Designing an antibody Fv against an alveolate profilin

The surface that this antibody covers on profilin, an actin-binding protein here taken from Alveolata, consists of several strands, their adjoining loops and one side of a helix. Many of its side chains are positively charged, with hydrophobic and acidic residues among them.

Target sequence: MAEEEEASWDHTLEEWLISEGYCYAAGMAQLEDGGFYAAAPEKDEAGWGFIYMEDHEQMILQDDGVTEKKMTINEGTGLKFLADNHKAAPTGLWFGGEKYKVTRVDKAMESGDASFVFIFAAKPKKGVSIAITKSQIICGFYDEEKGQVGGNCTKAVVAFAEYMVGLGY

Starting Fv: VH: QVQLVQSGAEVKKPGASVKVSCKAFGYTFTDHLMHWVRQAPGQGLEWVGWIFPDDGDANYAQKFQGRVTMTRDTSISTAYMELSRLRSDDTAVYYCARALEVDPIADIWGQGTMVTVSS VL: DIQMTQSPSSVSASVGDRVTIACRASESIYKWLNWYQQRPGKAPQLLIYAASTLQSGVPSRFSGSGSGTDFTLTINSLQPEDFATYYCQQYLGLSATFGGGTKLEIK

The predicted pose of the binder on its target:
Amino acid sequence: MAEEEEASWDHTLEEWLISEGYCYAAGMAQLEDGGFYAAAPEKDEAGWGFIYMEDHEQMILQDDGVTEKKMTINEGTGLKFLADNHKAAPTGLWFGGEKYKVTRVDKAMESGDASFVFIFAAKPKKGVSIAITKSQIICGFYDEEKGQVGGNCTKAVVAFAEYMVGLGY
Amino acid sequence: QVQLVQSGAEVKKPGASVKVSCKAFGYTFTDHLMHWVRQAPGQGLEWVGWIFPDDGDANYAQKFQGRVTMTRDTSISTAYMELSRLRSDDTAVYYCARALEVDPIADIWGQGTMVTVSS
Amino acid sequence: DIQMTQSPSSVSASVGDRVTIACRASESIYKWLNWYQQRPGKAPQLLIYAASTLQSGVPSRFSGSGSGTDFTLTINSLQPEDFATYYCQQYLGLSATFGGGTKLEIK
Repeated sequence: MAEEEEASWDHTLEEWLISEGYCYAAGMAQLEDGGFYAAAPEKDEAGWGFIYMEDHEQMILQDDGVTEKKMTINEGTGLKFLADNHKAAPTGLWFGGEKYKVTRVDKAMESGDASFVFIFAAKPKKGVSIAITKSQIICGFYDEEKGQVGGNCTKAVVAFAEYMVGLGY
Repeated sequence: QVQLVQSGAEVKKPGASVKVSCKAFGYTFTDHLMHWVRQAPGQGLEWVGWIFPDDGDANYAQKFQGRVTMTRDTSISTAYMELSRLRSDDTAVYYCARALEVDPIADIWGQGTMVTVSS
Repeated sequence: DIQMTQSPSSVSASVGDRVTIACRASESIYKWLNWYQQRPGKAPQLLIYAASTLQSGVPSRFSGSGSGTDFTLTINSLQPEDFATYYCQQYLGLSATFGGGTKLEIK
């Protein structure tokens, strides 16, 4: 029952974000812990490999601008921090083992009758558009080397967030 | 007082490279994205790219891919833009500009660095 | 890529006039538009961000409006120091794109 409902969300992500080529990967995460519970592309569960990596170690530049320390990254904790604070955690924002830099925060994004927090984060040639509603975190990922652009990814994520808010999420 | 101070004017020949510096004062250098924007004489503003000073990640306008490199030295709060294989149409004033926090909203601008490319 | 079209390319007006400058995006950029002022021989200065939010220290005679594709900068009661070139700039995606500029000349 719960797994079948989550697979239904995987399919919805596929339809809204992947199938038209706006995003190469997408996910939905819980506000409570930043844990993804749905991912696309749905086929072979490929989305999971793009959006999430189990705890990993990274060298993190400290506030002195010179020292790096080996630190354990939990990607879900970082995503929860982003949702709570509207900025990256001190250890960064990580998806699938890759670090993204927050480059836009809109705490009151409006689309149609919907309102939600919108955050855009990027790295060279790639990025993630993030919509945070009252009940969930929606992420869509684009890659310029796949012919995608951040603007189209953002529009797809915003449209999907509007749809989800309209359903009561 | 928050300010950005750029290196002095440069005169270069076609095919050479130029490296412009931008030293930040009065704020935490690694907390803000840094843009580079150029303006050819009598023309409008053209975005070149940005760099995050904390880890040095950079993103360049497609037009400049392969010719521009943005770097920084966090120990002296200085950003750099290097443009190679210069052409006469690279003649411009080059500005660095600090983003308002991380958003691409340029709230503080350097004074500009004139780069002239001529035979 | 998103094209930003400013109009008019230049305008002549008198002190005290109300001036409106338009900026149009080739596709929706929501409210993610900045306005900059560049006085002759100077670096640009931020006036307005997020379409309508005045930067600190900017006189209240400046205002911005719009969302989606159509945006305006309005100067109420034009002052001599307002002669400059004005640029809009979108920030929907990774790259920033500027409009071509509007030169405001004071009669």

Binder residues carry H: for the heavy chain or L: for the light chain, and target residues have no prefix. Numbering is sequential along each chain. All structures and effects on binding come from computation rather than experiment.

At the start, CDR-H2 faces K99, K101 and P124, and CDR-H3 lies along V102 to V105. The light chain surrounds R104 and reaches the helix at T154 and K155. Each variant is compared with the baseline, the best design so far.

We begin with H:D57S in CDR-H2, which leaves predicted binding about the same. Serine rests against the loop residue P124 just as aspartate does, suggesting that the charge contributes little in this pose. The baseline stays.

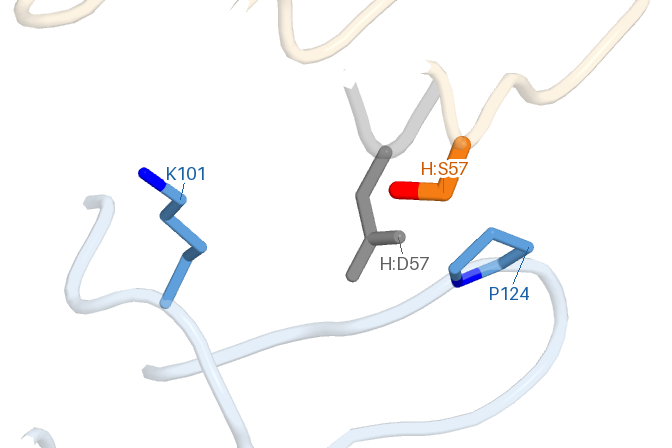
H:D57S near K101 and P124, with the old side chain gray, the new one orange and target residues blue. Dashes in these pictures mark polar contacts in a single prediction; the text counts only contacts that most of the models share.

With L:S28I in CDR-L1, expected affinity is essentially unchanged. A backbone hydrogen bond to K155 gives way to packing against that lysine, and L:W32 loses its hydrogen bond to D106. The gain and losses may roughly cancel, and serine is retained.

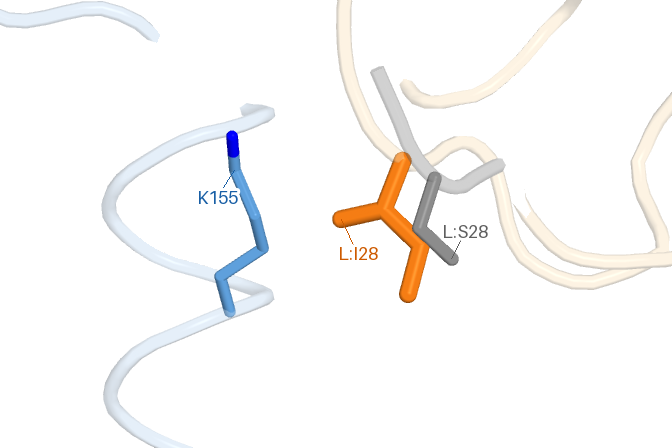
L:S28I beside K155.

The pair L:Y30T and L:L92Y makes predicted binding much weaker. L:Y30 lies against M109, K155 and V158, whereas the small threonine finds no lasting contact. The new tyrosine in CDR-L3 hydrogen bonds to T154, but that position's backbone bond to R104 disappears, as do the bonds from L:E27 and L:S28 to K155. Losing the ring on the helix is a plausible cause, though either change could be responsible. Neither is kept.

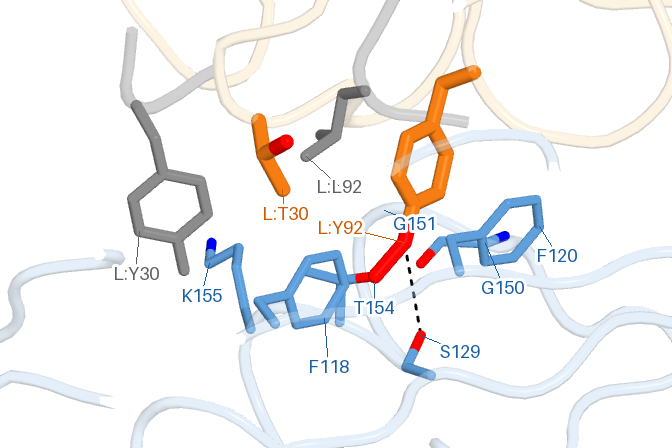
L:Y30T and L:L92Y among F118, F120, G150, G151, T154 and K155.

Combining H:V102N with L:G93R is expected to reduce affinity. The CDR-H3 residue moves from V102 and T103 to V105, and arginine forms a salt bridge with E144 where glycine only grazed the target. The pose shifts, and L:E27 and L:S28 lose their bonds to K155. The new charge pairing apparently cannot pay for the rearrangement, so the baseline stands.

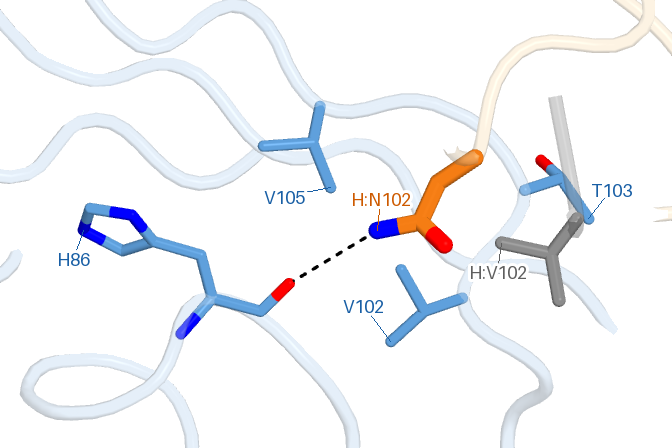
H:V102N with target residues H86, V102, T103 and V105.

Next comes L:W32D in CDR-L1, and predicted binding is stronger. Tryptophan contacts R104, M109, F118 and T154 and hydrogen bonds to D106. Aspartate keeps only R104, but forms a salt bridge with it. The binder shifts, with L:S28 now bonding backbone to backbone with G151. Pairing with the arginine, together with the new pose, seems to outweigh the lost packing. This variant becomes the baseline.

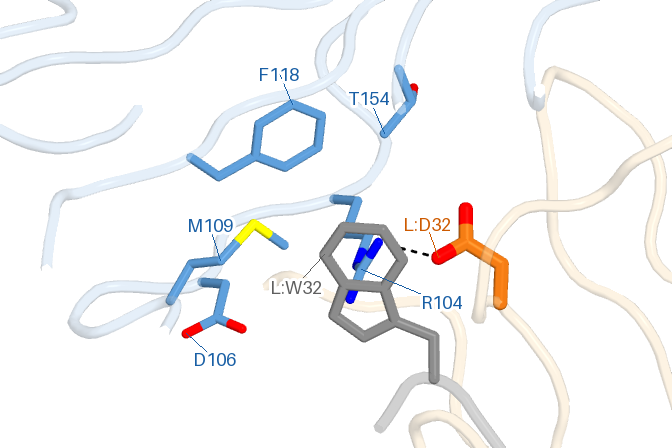
L:W32D with R104, D106, M109, F118 and T154.

L:L92I leaves the design about as likely to bind, by the model. Leucine touches F120 and G150, while its isomer, branched closer to the backbone, reaches only G150. The F120 contact appears dispensable, but the change is not adopted.

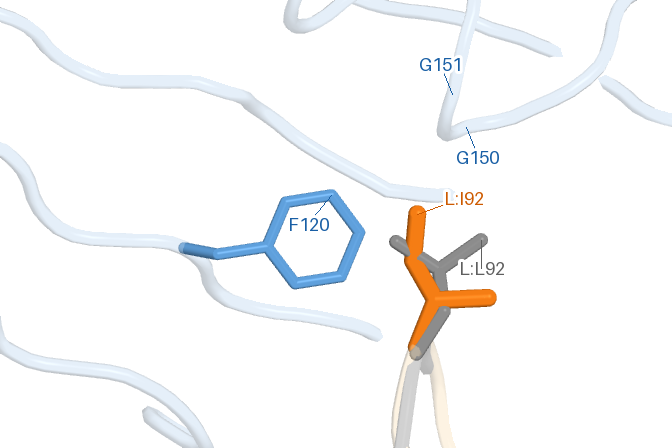
L:L92I near F120, G150 and G151.

Together, H:D57G and L:Y30V are expected to reduce affinity sharply. The heavy-chain position has little contact before or after. The tyrosine, however, lies along G151, T154, K155 and V158, and valine scarcely reaches this helix. The pose moves and H:D55 loses its salt bridge to K101. Suspicion again falls on removing the ring, although glycine could also loosen CDR-H2. Both changes are dropped.

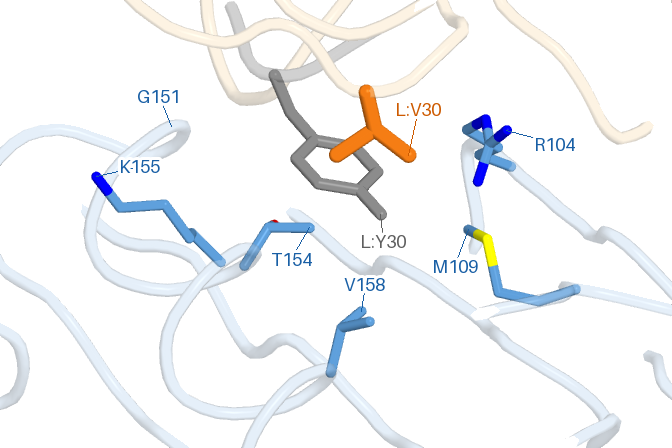
L:Y30V with R104, M109, G151, T154, K155 and V158.

In CDR-H3, H:V102D with H:D103S is expected to enhance affinity. The new aspartate preserves valine's contact with V105, adds a hydrogen bond between their backbones and forms a salt bridge with K107. Serine gives up the old aspartate's packing against R104 and its bond to the V105 backbone. In effect the negative charge moves one residue along, perhaps to a better site, but neither change is tested alone. Both enter the baseline.

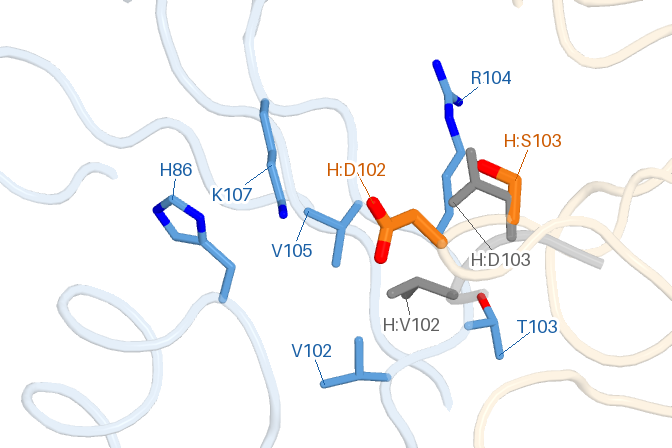
H:V102D and H:D103S beside target residues V102, T103, R104, V105 and K107.

On this baseline, L:L92I again makes no appreciable difference to predicted binding. As before, isoleucine keeps G150 and loses F120, and leucine stays.

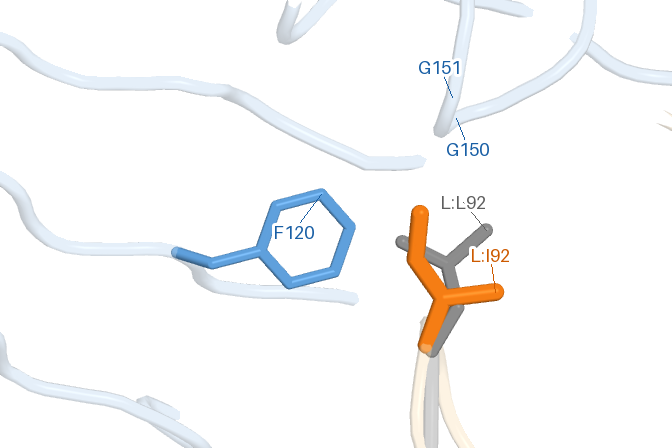
L:L92I with F120, G150 and G151.

A variant carrying H:D55N and L:G93N is far less likely to bind, by the model. In CDR-H2, aspartate pairs with K101, while neutral asparagine holds on to nothing. In CDR-L3, asparagine hydrogen bonds to the G151 backbone where glycine hardly met the target. The pose shifts, and L:S28 loses its own bond to G151. The missing salt bridge and the replaced glycine may both contribute, and neither change is carried forward.

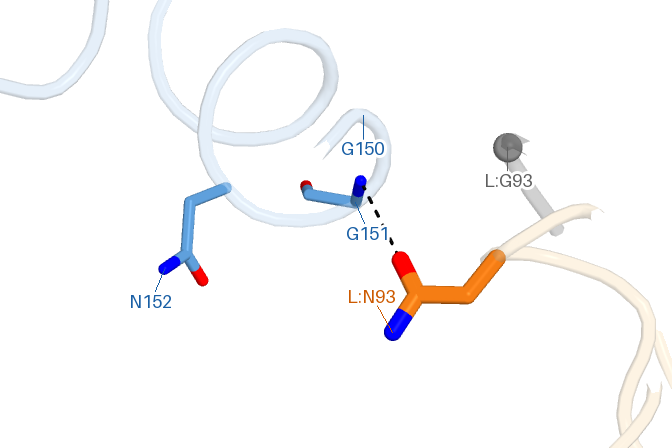
L:G93N near G150, G151 and N152, with the old binder laid onto the new pose.

L:L92A leaves expected affinity about level. Where leucine rests on F120 and G150, alanine only brushes F120, while neighboring L:Y91 gains contact with R104. It may be that the leucine side chain contributes little, or that its neighbor compensates. The baseline is unchanged.

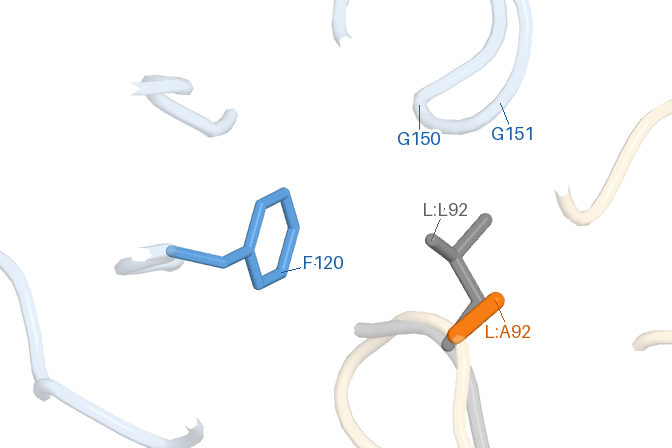
L:L92A beside F120, G150 and G151.

With L:D32Q, predicted binding is far weaker. Glutamine still lies against R104 but, being neutral, cannot keep aspartate's salt bridge. The binder moves, and H:D102 loses both its packing and its backbone bond at V105. The charge pair probably helps hold this pose in place, so aspartate remains.

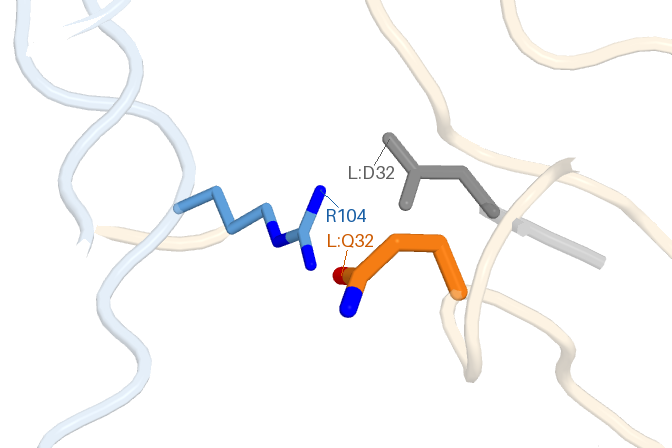
L:D32Q next to R104.

Pairing H:P104S with L:D32Y makes the design more likely to bind, by the model. Proline in CDR-H3 only skims T103 and R104, and it has no backbone NH to donate. Serine offers both an NH and a hydroxyl, and it bonds to the T103 backbone through its main chain and side chain. Tyrosine gives up the R104 salt bridge but lies against R104, D106 and M109 and hydrogen bonds to D106, which may supply the compensation that glutamine lacks. The pose shifts, bringing H:F52 onto T103 and taking H:D102 off V105. We cannot divide the credit, and both changes join the baseline.

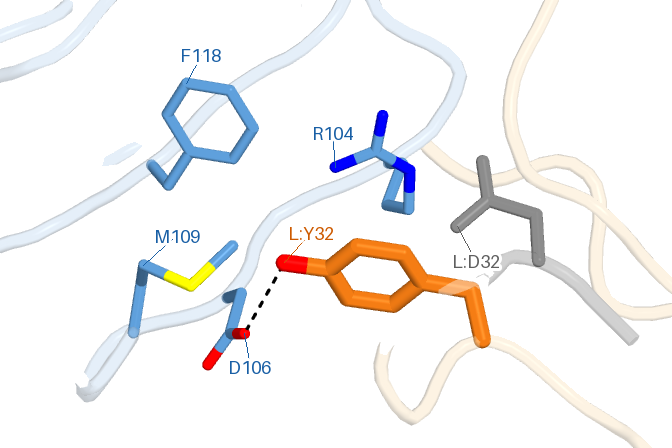
L:D32Y with R104, D106, M109 and F118.

On its own, L:G93N is expected to reduce affinity. Glycine makes only glancing contact with T103, F120 and Y142, while asparagine bonds to the G151 backbone. Across the interface, however, H:N59, H:D102 and H:S104 lose hydrogen bonds to the backbones of K123, A88 and T103, respectively. A side chain here seems to disturb the wider fit by more than its own bond is worth. Glycine stays.

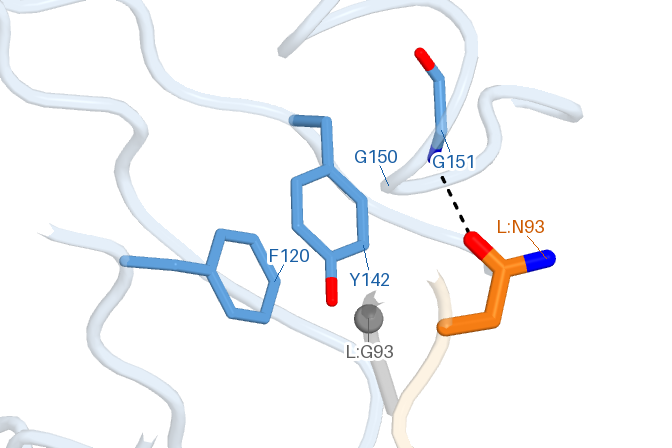
L:G93N among F120, Y142, G150 and G151.

When L:Y32F accompanies L:G93N, predicted binding is weaker than for the baseline. Phenylalanine preserves the packing against R104, D106 and M109 but lacks the hydroxyl that bonds to D106. Asparagine this time rests against F120 and G150. Since L:G93N is unfavorable by itself, this variant cannot tell us what the hydroxyl is worth. Neither change is kept.

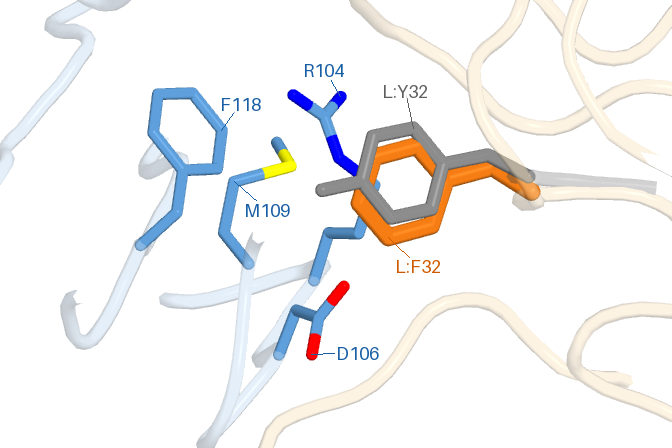
L:Y32F beside R104, D106, M109 and F118.

H:D31E together with L:G93T gives a design that is less likely to bind, by the model. In CDR-H1, aspartate sits close to the like-charged D63, and glutamate makes no persistent contact, which might ease repulsion. Threonine, like glycine, hardly engages the target. Yet H:T28 comes away from D63, H:D57 loses a salt bridge to K101 and H:N59 loses its bond to K123. The contacts at the changed positions do not explain the result, though replacing the glycine is again a suspect. The baseline holds.

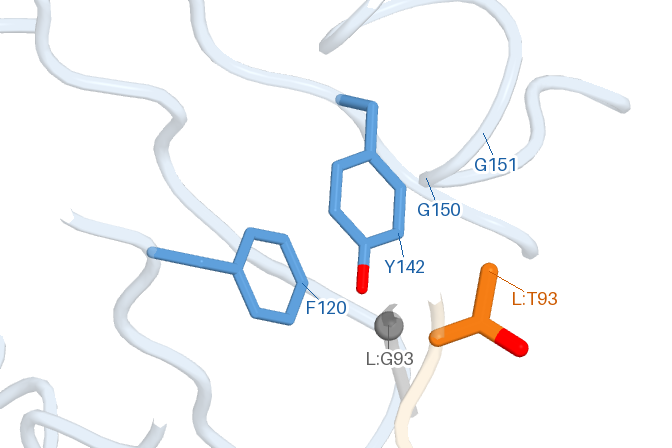
L:G93T near F120, Y142, G150 and G151.

H:D57W is expected to reduce affinity greatly. In this baseline, the aspartate forms a salt bridge with K101 as well as touching P124. Tryptophan spreads across K101, A122, K123 and P124 but offers no charge. The pose shifts, and H:D54 switches its salt bridge from K99 to K101. Serine was tolerated here when there was no bridge to lose, so the cost may come from the lost charge, the added bulk or both. The change is rejected.

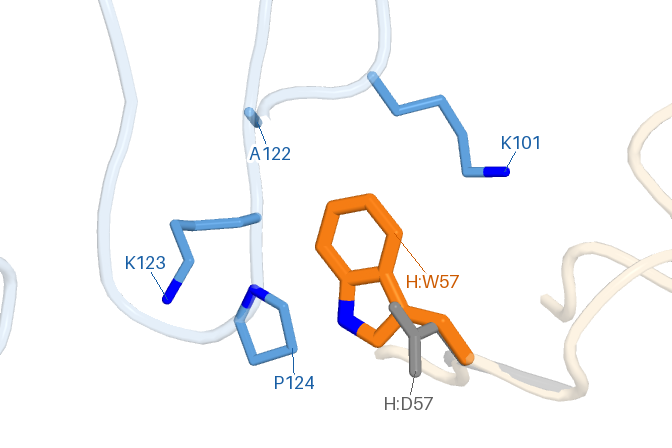
H:D57W with K101, A122, K123 and P124, the old binder laid onto the new pose.

The best design overall carries H:V102D, H:D103S, H:P104S and L:W32Y, the last reached by way of aspartate. Its predicted binding is far stronger than that of the starting Fv, and its interface is modelled with confidence.

Final Fv: VH: QVQLVQSGAEVKKPGASVKVSCKAFGYTFTDHLMHWVRQAPGQGLEWVGWIFPDDGDANYAQKFQGRVTMTRDTSISTAYMELSRLRSDDTAVYYCARALEDSSIADIWGQGTMVTVSS VL: DIQMTQSPSSVSASVGDRVTIACRASESIYKYLNWYQQRPGKAPQLLIYAASTLQSGVPSRFSGSGSGTDFTLTINSLQPEDFATYYCQQYLGLSATFGGGTKLEIK

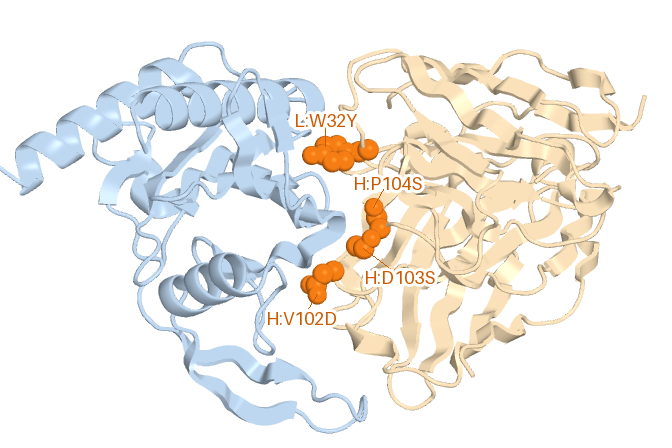
The whole final complex, with the target pale blue, the binder pale orange and side chains that differ from the start as orange spheres.

What does this surface want from a binder? The predictions favor acidic side chains at H:54, H:55 and H:57 facing K99 and K101, with the ring of H:F52 against K101 and T103. In CDR-H3 they favor small polar residues, with H:D102 and H:S104 bonding to exposed target backbone, although those changes are only tested in pairs.

On the light chain, they favor a tyrosine at L:30 against M109 and the helix, with L:K31 pairing with D106 and L:L94 lying against F120, A122 and Y142. Position L:32 does best when it engages R104, either as an aspartate or, alongside H:S104, as a tyrosine that also bonds to D106. Position L:92 tolerates leucine, isoleucine or alanine. The predictions argue against glutamine at L:32, tryptophan at H:57 and replacing L:G93, and, on the evidence of paired changes, against shrinking L:Y30 or neutralizing H:D55.